Interviewer: How does a small protein grip a surface where greasy helical side chains lie beside exposed strands and basic residues? That is the problem posed by this site on a Peptidase S26 domain-containing protein from an Actinomycetota bacterium, and we start from a 68-residue minibinder.

Target: MRIFDGVLRLFSIERARVKGPSMEPTLRDGQVIWVRMATEPISREHLEELRGRVVIIERDEMPGIYLIKRLEKVHGDLIWIEGDNKESDFGDLQHDSKKFDWLSRHTIKGFALRTFPRN

Starting binder: SLPDLPPIDVIVTRAQYERGSRELYRVGAEHGVEVAVELLAPADASGERVLVRIVVPEDVVPDRLRLV

This is the structural model for those sequences.
């Protein structure tokens, strides 16, 4: 067991590994980043500050599956998320708002600590 | 001395800073790993939130989350 796992969670930060190509070229498969996991639902005010940021999503339809996508649009309590990789049609593997439409802001479970600007 | 790894700068509550700092130094000492936690500034007028800099070696921190 790694020795600082529980300690960094006292600061609400974790290391996370990106899987798959959906955030390319911003984030590559296997890339490790620092994330902040939210302990409370994201407020509407904080949601606006997160617009354009890289967010972590968990949907009730797929519990325990964490998605990493860009927060592209915000409309009231609703969010629109997409991967930065716009060149691919992922078909049934499309795990963003192109497939499941608008989501509740409550599906945001965290965000990347760095902004990771899109080119 | 501090490691050459990039620091993590985060805003946390004072309680998170106090407990997290204590535990980080305790675990670091227990395992012979050099760590640092520094309170850099208040993050609000009340001082209830603070900007903190954390330095740990990256190779001792697991990647617990898998993001798709």
């Amino acid at each position: 067991m790694r020795i600082f796992d529980g300690v960094l969670r006292l600061f609400s930060i974790e290391r996370a590994r990106v899987k798959g190509p959906s955030m390319e070229p911003t984030l590559r498969d296997g890339q490790v980043i620092w994330v902040r996991m939210a302990t409370e639902p994201i407020s509407r005010e904080h949601l606006e500050e997160l617009r354009g940021r890289v967010v972590i999503i968990e949907r009730d339809e797929m519990p325990g599956i964490y998605l990493i996508k860009r927060l592209e649009k915000v409309h009231g309590d609703l969010i629109w998320i997409e991967g930065d990789n716009k060149e691919s049609d992922f078909g049934d593997l499309q795990h963003d708002s192109k497939k499941f439409d608008w989501l509740s802001r409550h599906t945001i479970k965290g965000f990347a600590l760095r902004t990771f600007p899109r080119n | 001395s501090l490691p050459d790894l990039p620091p993590i700068d985060v805003i946390v509550t004072r309680a998170q800073y106090e407990r997290g700092s204590r535990e980080l130094y305790r675990v670091g000492a227990e395992h012979g790993v050099e760590v640092a936690v520094e309170l850099l500034a208040p993050a609000d007028a009340s001082g209830e939130r603070v900007l903190v800099r954390i330095v740990v070696p990256e190779d001792v921190v697991p990647d617990r989350l898998r993001l798709v």

Designer: All structures and outcomes here come from computation, not experiment. Each variant is compared with the parent, the best design so far.

Interviewer: If L5→R goes into the binder, is the complex more or less stable?

Designer: More stable, the prediction says, so this becomes the parent. Neither residue makes a lasting target contact from this loop. Elsewhere, binder V56 gains target W34 while binder V27 loses target I3, but these shifts don't clearly explain the gain.

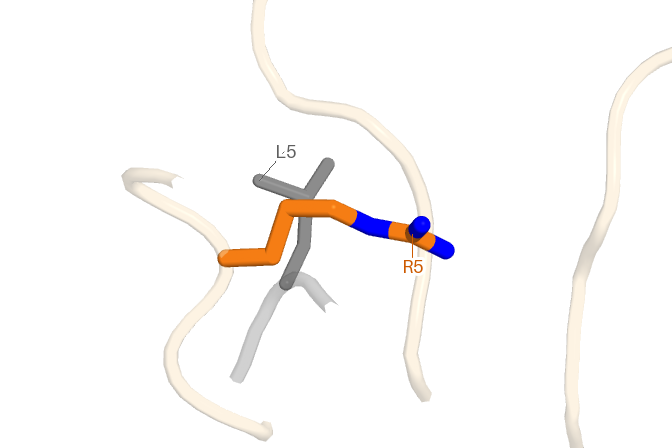
L5→R, with the old side chain gray and the new one orange; target residues, blue in close-ups, are too distant to be drawn here. In every panel, a dashed line is a polar contact in that particular model; the discussion ignores those that don't recur across predictions.

Interviewer: Would you classify binding with V60→K as increased, decreased or unchanged?

Designer: Increased, as modelled, and it carries forward. Valine in this loop touches target I3 and F4 and shares a backbone hydrogen bond with I3. Lysine keeps that bond and the F4 contact, and adds a backbone bond to F4. Perhaps a longer side chain, without valine's branch near the backbone, lets the loop settle better.

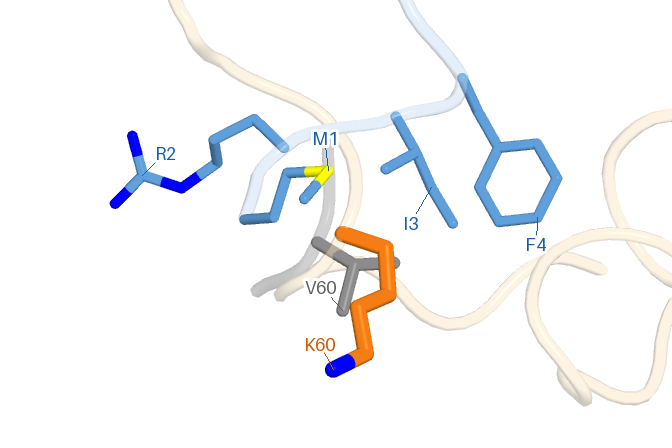
V60→K beside target M1, R2, I3 and F4.

Interviewer: Does the E58→D variant retain less affinity than the parent?

Designer: No, its predicted affinity is about the same, so the parent stands. The shorter acid lies less closely against target R15 but keeps the salt bridge, which suggests either length serves in this loop.

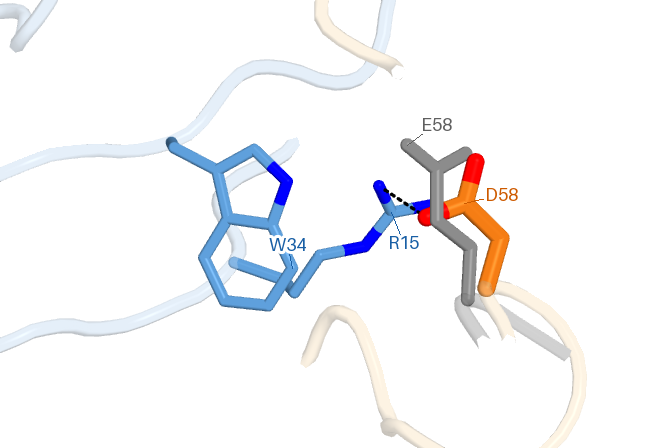
E58→D with target R15 and W34.

Interviewer: What is your best estimate for L67→E: does it strengthen, weaken or preserve binding?

Designer: Weakens, by this estimate. Leucine, in the binder's last strand, nestles against target A16, I56 and I68, with backbone hydrogen bonds to R17 and K19. Glutamate trades all that for salt bridges to R17 and K19. Exposed ion pairs apparently cannot repay the lost burial and strand pairing.

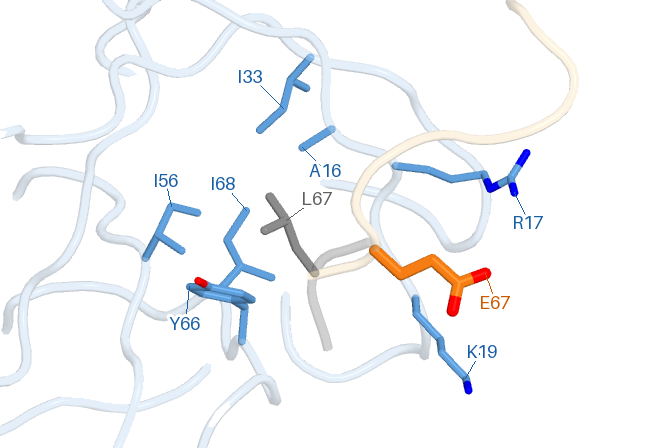
L67→E among target A16, R17, K19, I56 and I68.

Interviewer: Would V27→T make the complex more or less stable?

Designer: About equally stable in the model, so it isn't kept. Valine on the binder's helix meets target F4 and V7, whereas threonine meets I3 and F4. Their similar shapes probably make the hydroxyl tolerable.

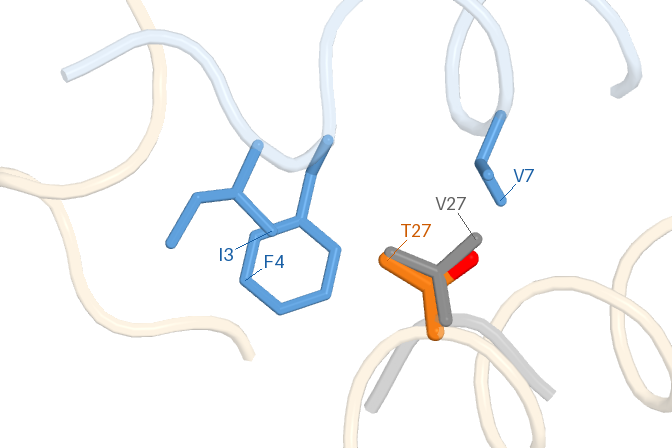
V27→T facing target I3, F4 and V7.

Interviewer: How do you classify the effect of V61→M on binding?

Designer: Decreased, according to the prediction. This loop valine fits among target F4, L8, R15 and W34, while methionine keeps only R15 and W34. Both are hydrophobic, so the likely problem is shape, with the compact residue fitting better.

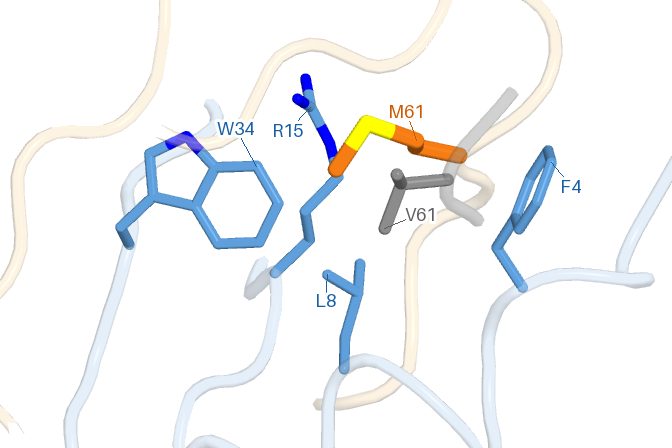
V61→M amid target F4, L8, R15 and W34.

Interviewer: Does L65→K leave less affinity than the parent has?

Designer: Yes, far less is predicted. Leucine in the last strand rests against target A16, M37 and Y66 while its backbone pairs with R17. The lysine variant cannot be placed reliably, so its contacts are unknown. Pushing a charge into that nonpolar patch is plausibly too costly.

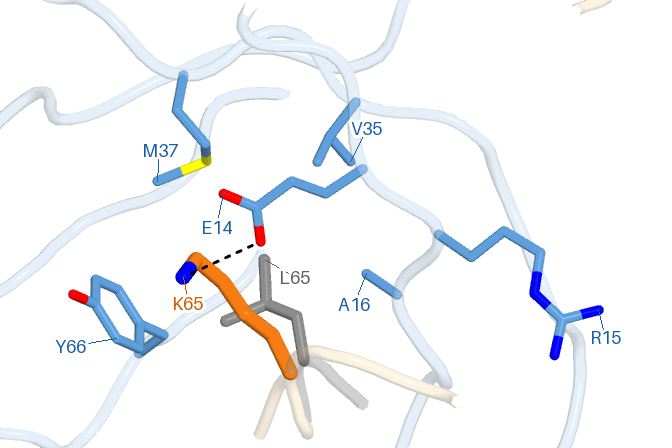
L65→K near target A16, V35, M37 and Y66.

Interviewer: By your estimate, does Q16→K strengthen, weaken or preserve binding?

Designer: Weakens it greatly, by this estimate. From the binder's helix, glutamine hydrogen-bonds to target S12 and the backbone of L10. With lysine, no dependable binding arrangement emerges. An amide can both donate and accept hydrogen bonds, whereas charged lysine only donates, which may be the difficulty.

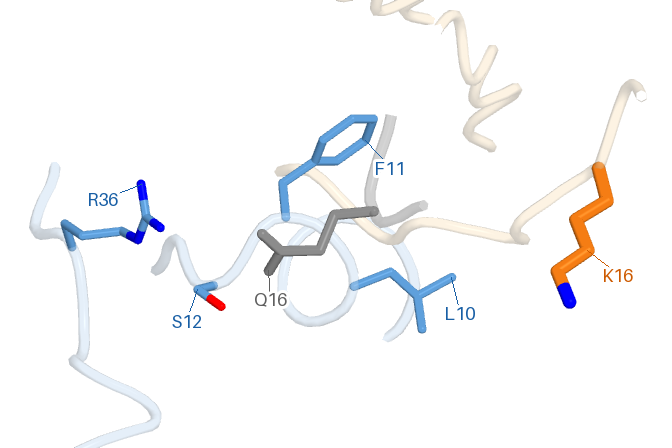
Q16→K laid onto the parent's pose, near target L10, F11, S12 and R36.

Interviewer: With K60→F, is the complex more or less stable?

Designer: About equally stable, as computed, and lysine stays. Phenylalanine leans against target I3 and F4 but lacks lysine's backbone bonds to them. Added nonpolar contact may compensate, and a positive charge seems unnecessary here.

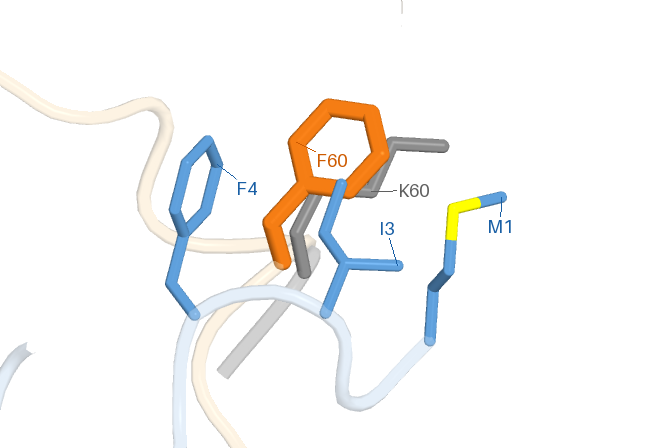
K60→F beside target M1, I3 and F4.

Interviewer: Is binding increased, decreased or unchanged by S21→I?

Designer: Predicted to decrease. This helix serine only grazes target F11, and isoleucine finds no lasting partner. Meanwhile, binder Q16 loses its hydrogen bonds to target L10 and S12, and binder E23 loses target V7. The extra bulk may shift how the helix sits.

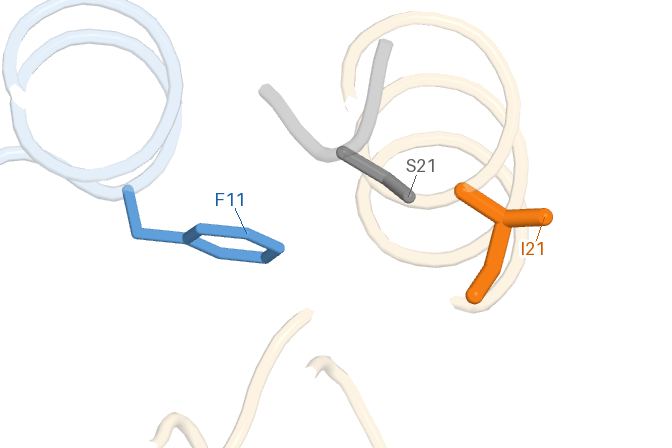
S21→I near target F11.

Interviewer: Does the P7→A variant hold less affinity than the parent?

Designer: No, about the same is expected, so the parent remains. The loop proline just brushes target R114 and alanine makes no consistent contact, so there seems little to lose.

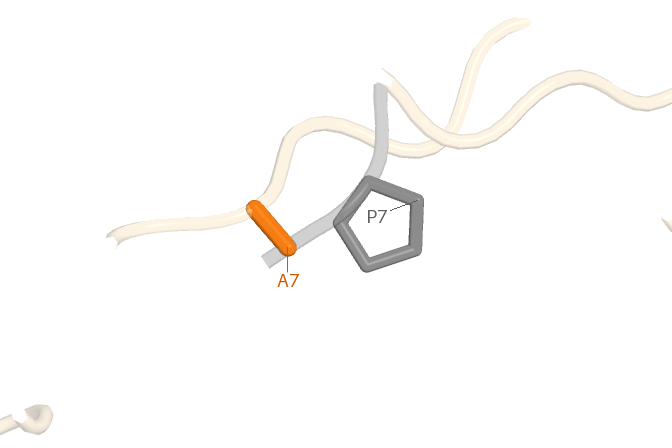
P7→A, with no target residue near enough to draw.

Interviewer: Could you estimate whether L24→M strengthens, weakens or preserves binding?

Designer: Preserves it, by this estimate, and leucine stays. Both reach from the binder's helix to target F4 and V7. Methionine also reaches L8, but binder I8 loses target I13, so the changes may cancel.

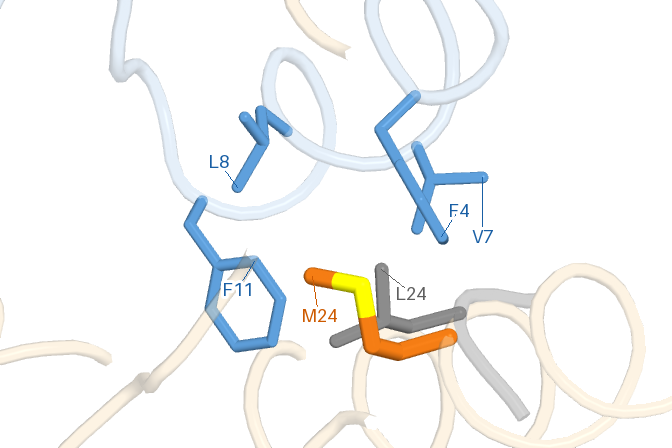
L24→M facing target F4, V7, L8 and F11.

Interviewer: If L24→E goes in, is the complex more or less stable?

Designer: Far less stable, the model suggests. Leucine covers target F4 and V7, and the glutamate variant yields no trustworthy complex. Since methionine is tolerated, the likely penalty is burying an unpaired charge.

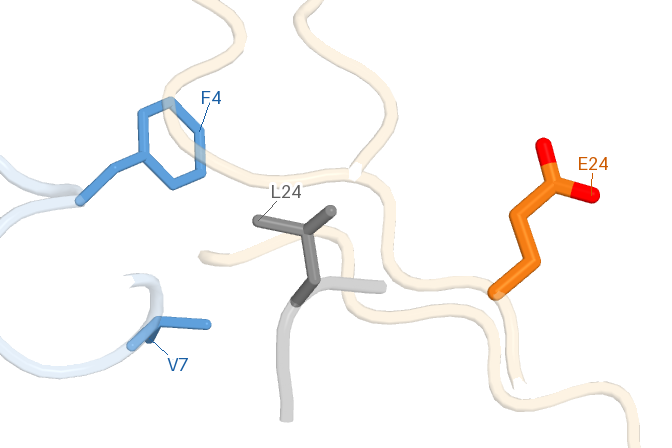
L24→E laid onto the parent's pose, beside target F4 and V7.

Interviewer: How would you classify the effect of P3→E?

Designer: Predicted binding is greatly increased, making this the new parent. Neither residue has a lasting target contact from this loop. Elsewhere, binder I54, V56 and E58 gain target L8, F4 and W34 respectively, while binder Q16 loses its bond to target L10. Removing proline might free the chain, or the acid might complement the basic target from afar, but the contacts don't settle it.

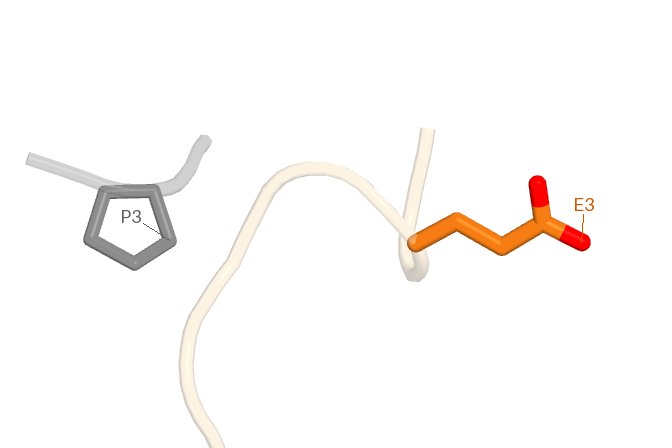
P3→E, with the old binder laid onto the new pose and no target residue near enough to draw.

Interviewer: Does R64→S retain less affinity than the parent?

Designer: Yes, much less, as predicted. This loop arginine lies against target D5 and forms a salt bridge with it, despite the like charge of target R2 nearby. Serine offers only a hydrogen bond to target R9, and binder I54 and V56 lose target L8 and F4. The D5 pairing probably helps anchor the region.

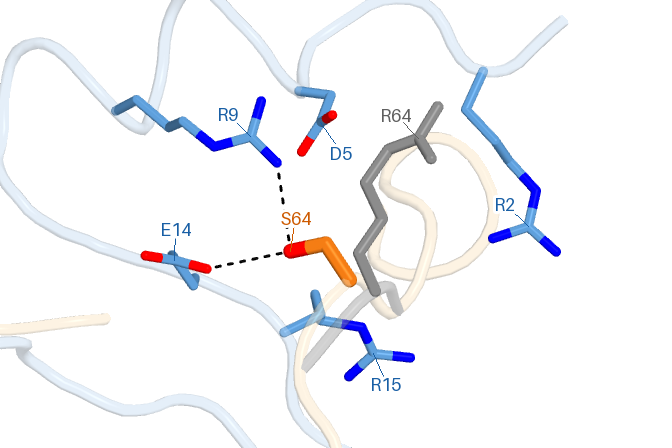
R64→S among target R2, D5, R9, E14 and R15.

Interviewer: What is your estimate for I11→V: strengthened, weakened or preserved?

Designer: Preserved, by this estimate, so isoleucine stays. This position in the first strand hydrogen-bonds to target R36 through its backbone, which valine does too.

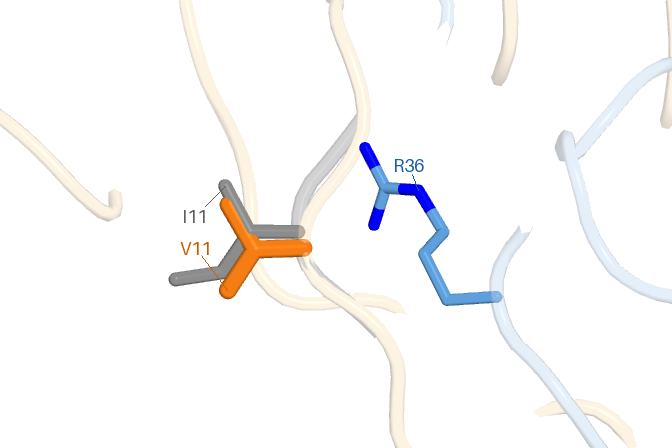
I11→V beside target R36.

Interviewer: Which design comes out best overall?

Designer: The one carrying P3→E/L5→R/V60→K. It is predicted to bind far better than the start, with a confidently modelled interface.

Final binder: SLEDRPPIDVIVTRAQYERGSRELYRVGAEHGVEVAVELLAPADASGERVLVRIVVPEDKVPDRLRLV

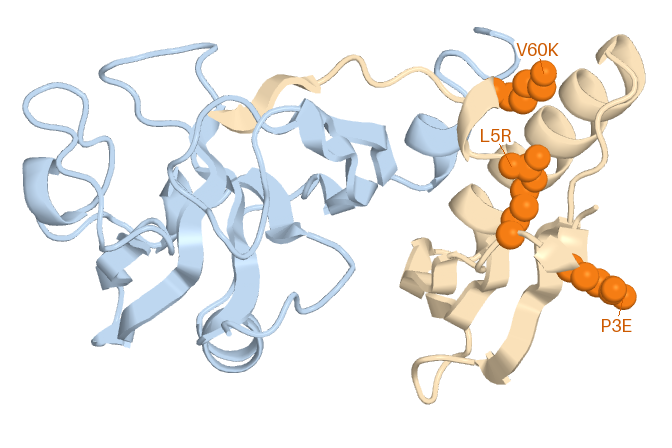
The whole final complex, with the target pale blue, the binder pale orange and the side chains changed from the start as orange spheres.

Interviewer: So what does this target want from a binder?

Designer: The predictions favor nonpolar cover for its greasy patches. That means leucine or methionine at binder position 24 against target F4 and V7, compact valine at 61 between target F4, L8 and W34, and leucines at 65 and 67 on a strand that pairs with target R17 and K19. They also favor specific polar partners: glutamine at 16 for target S12 and arginine at 64 for target D5.

Position 60 does better with lysine or phenylalanine than valine, while 7, 11, 27 and 58 tolerate the modest swaps tried. Glutamate at 3 and arginine at 5 are favored without lasting target contacts, for uncertain reasons. The predictions argue against charges at 24, 65 and 67, even where salt bridges form, and against lysine at 16, isoleucine at 21, methionine at 61 and serine at 64.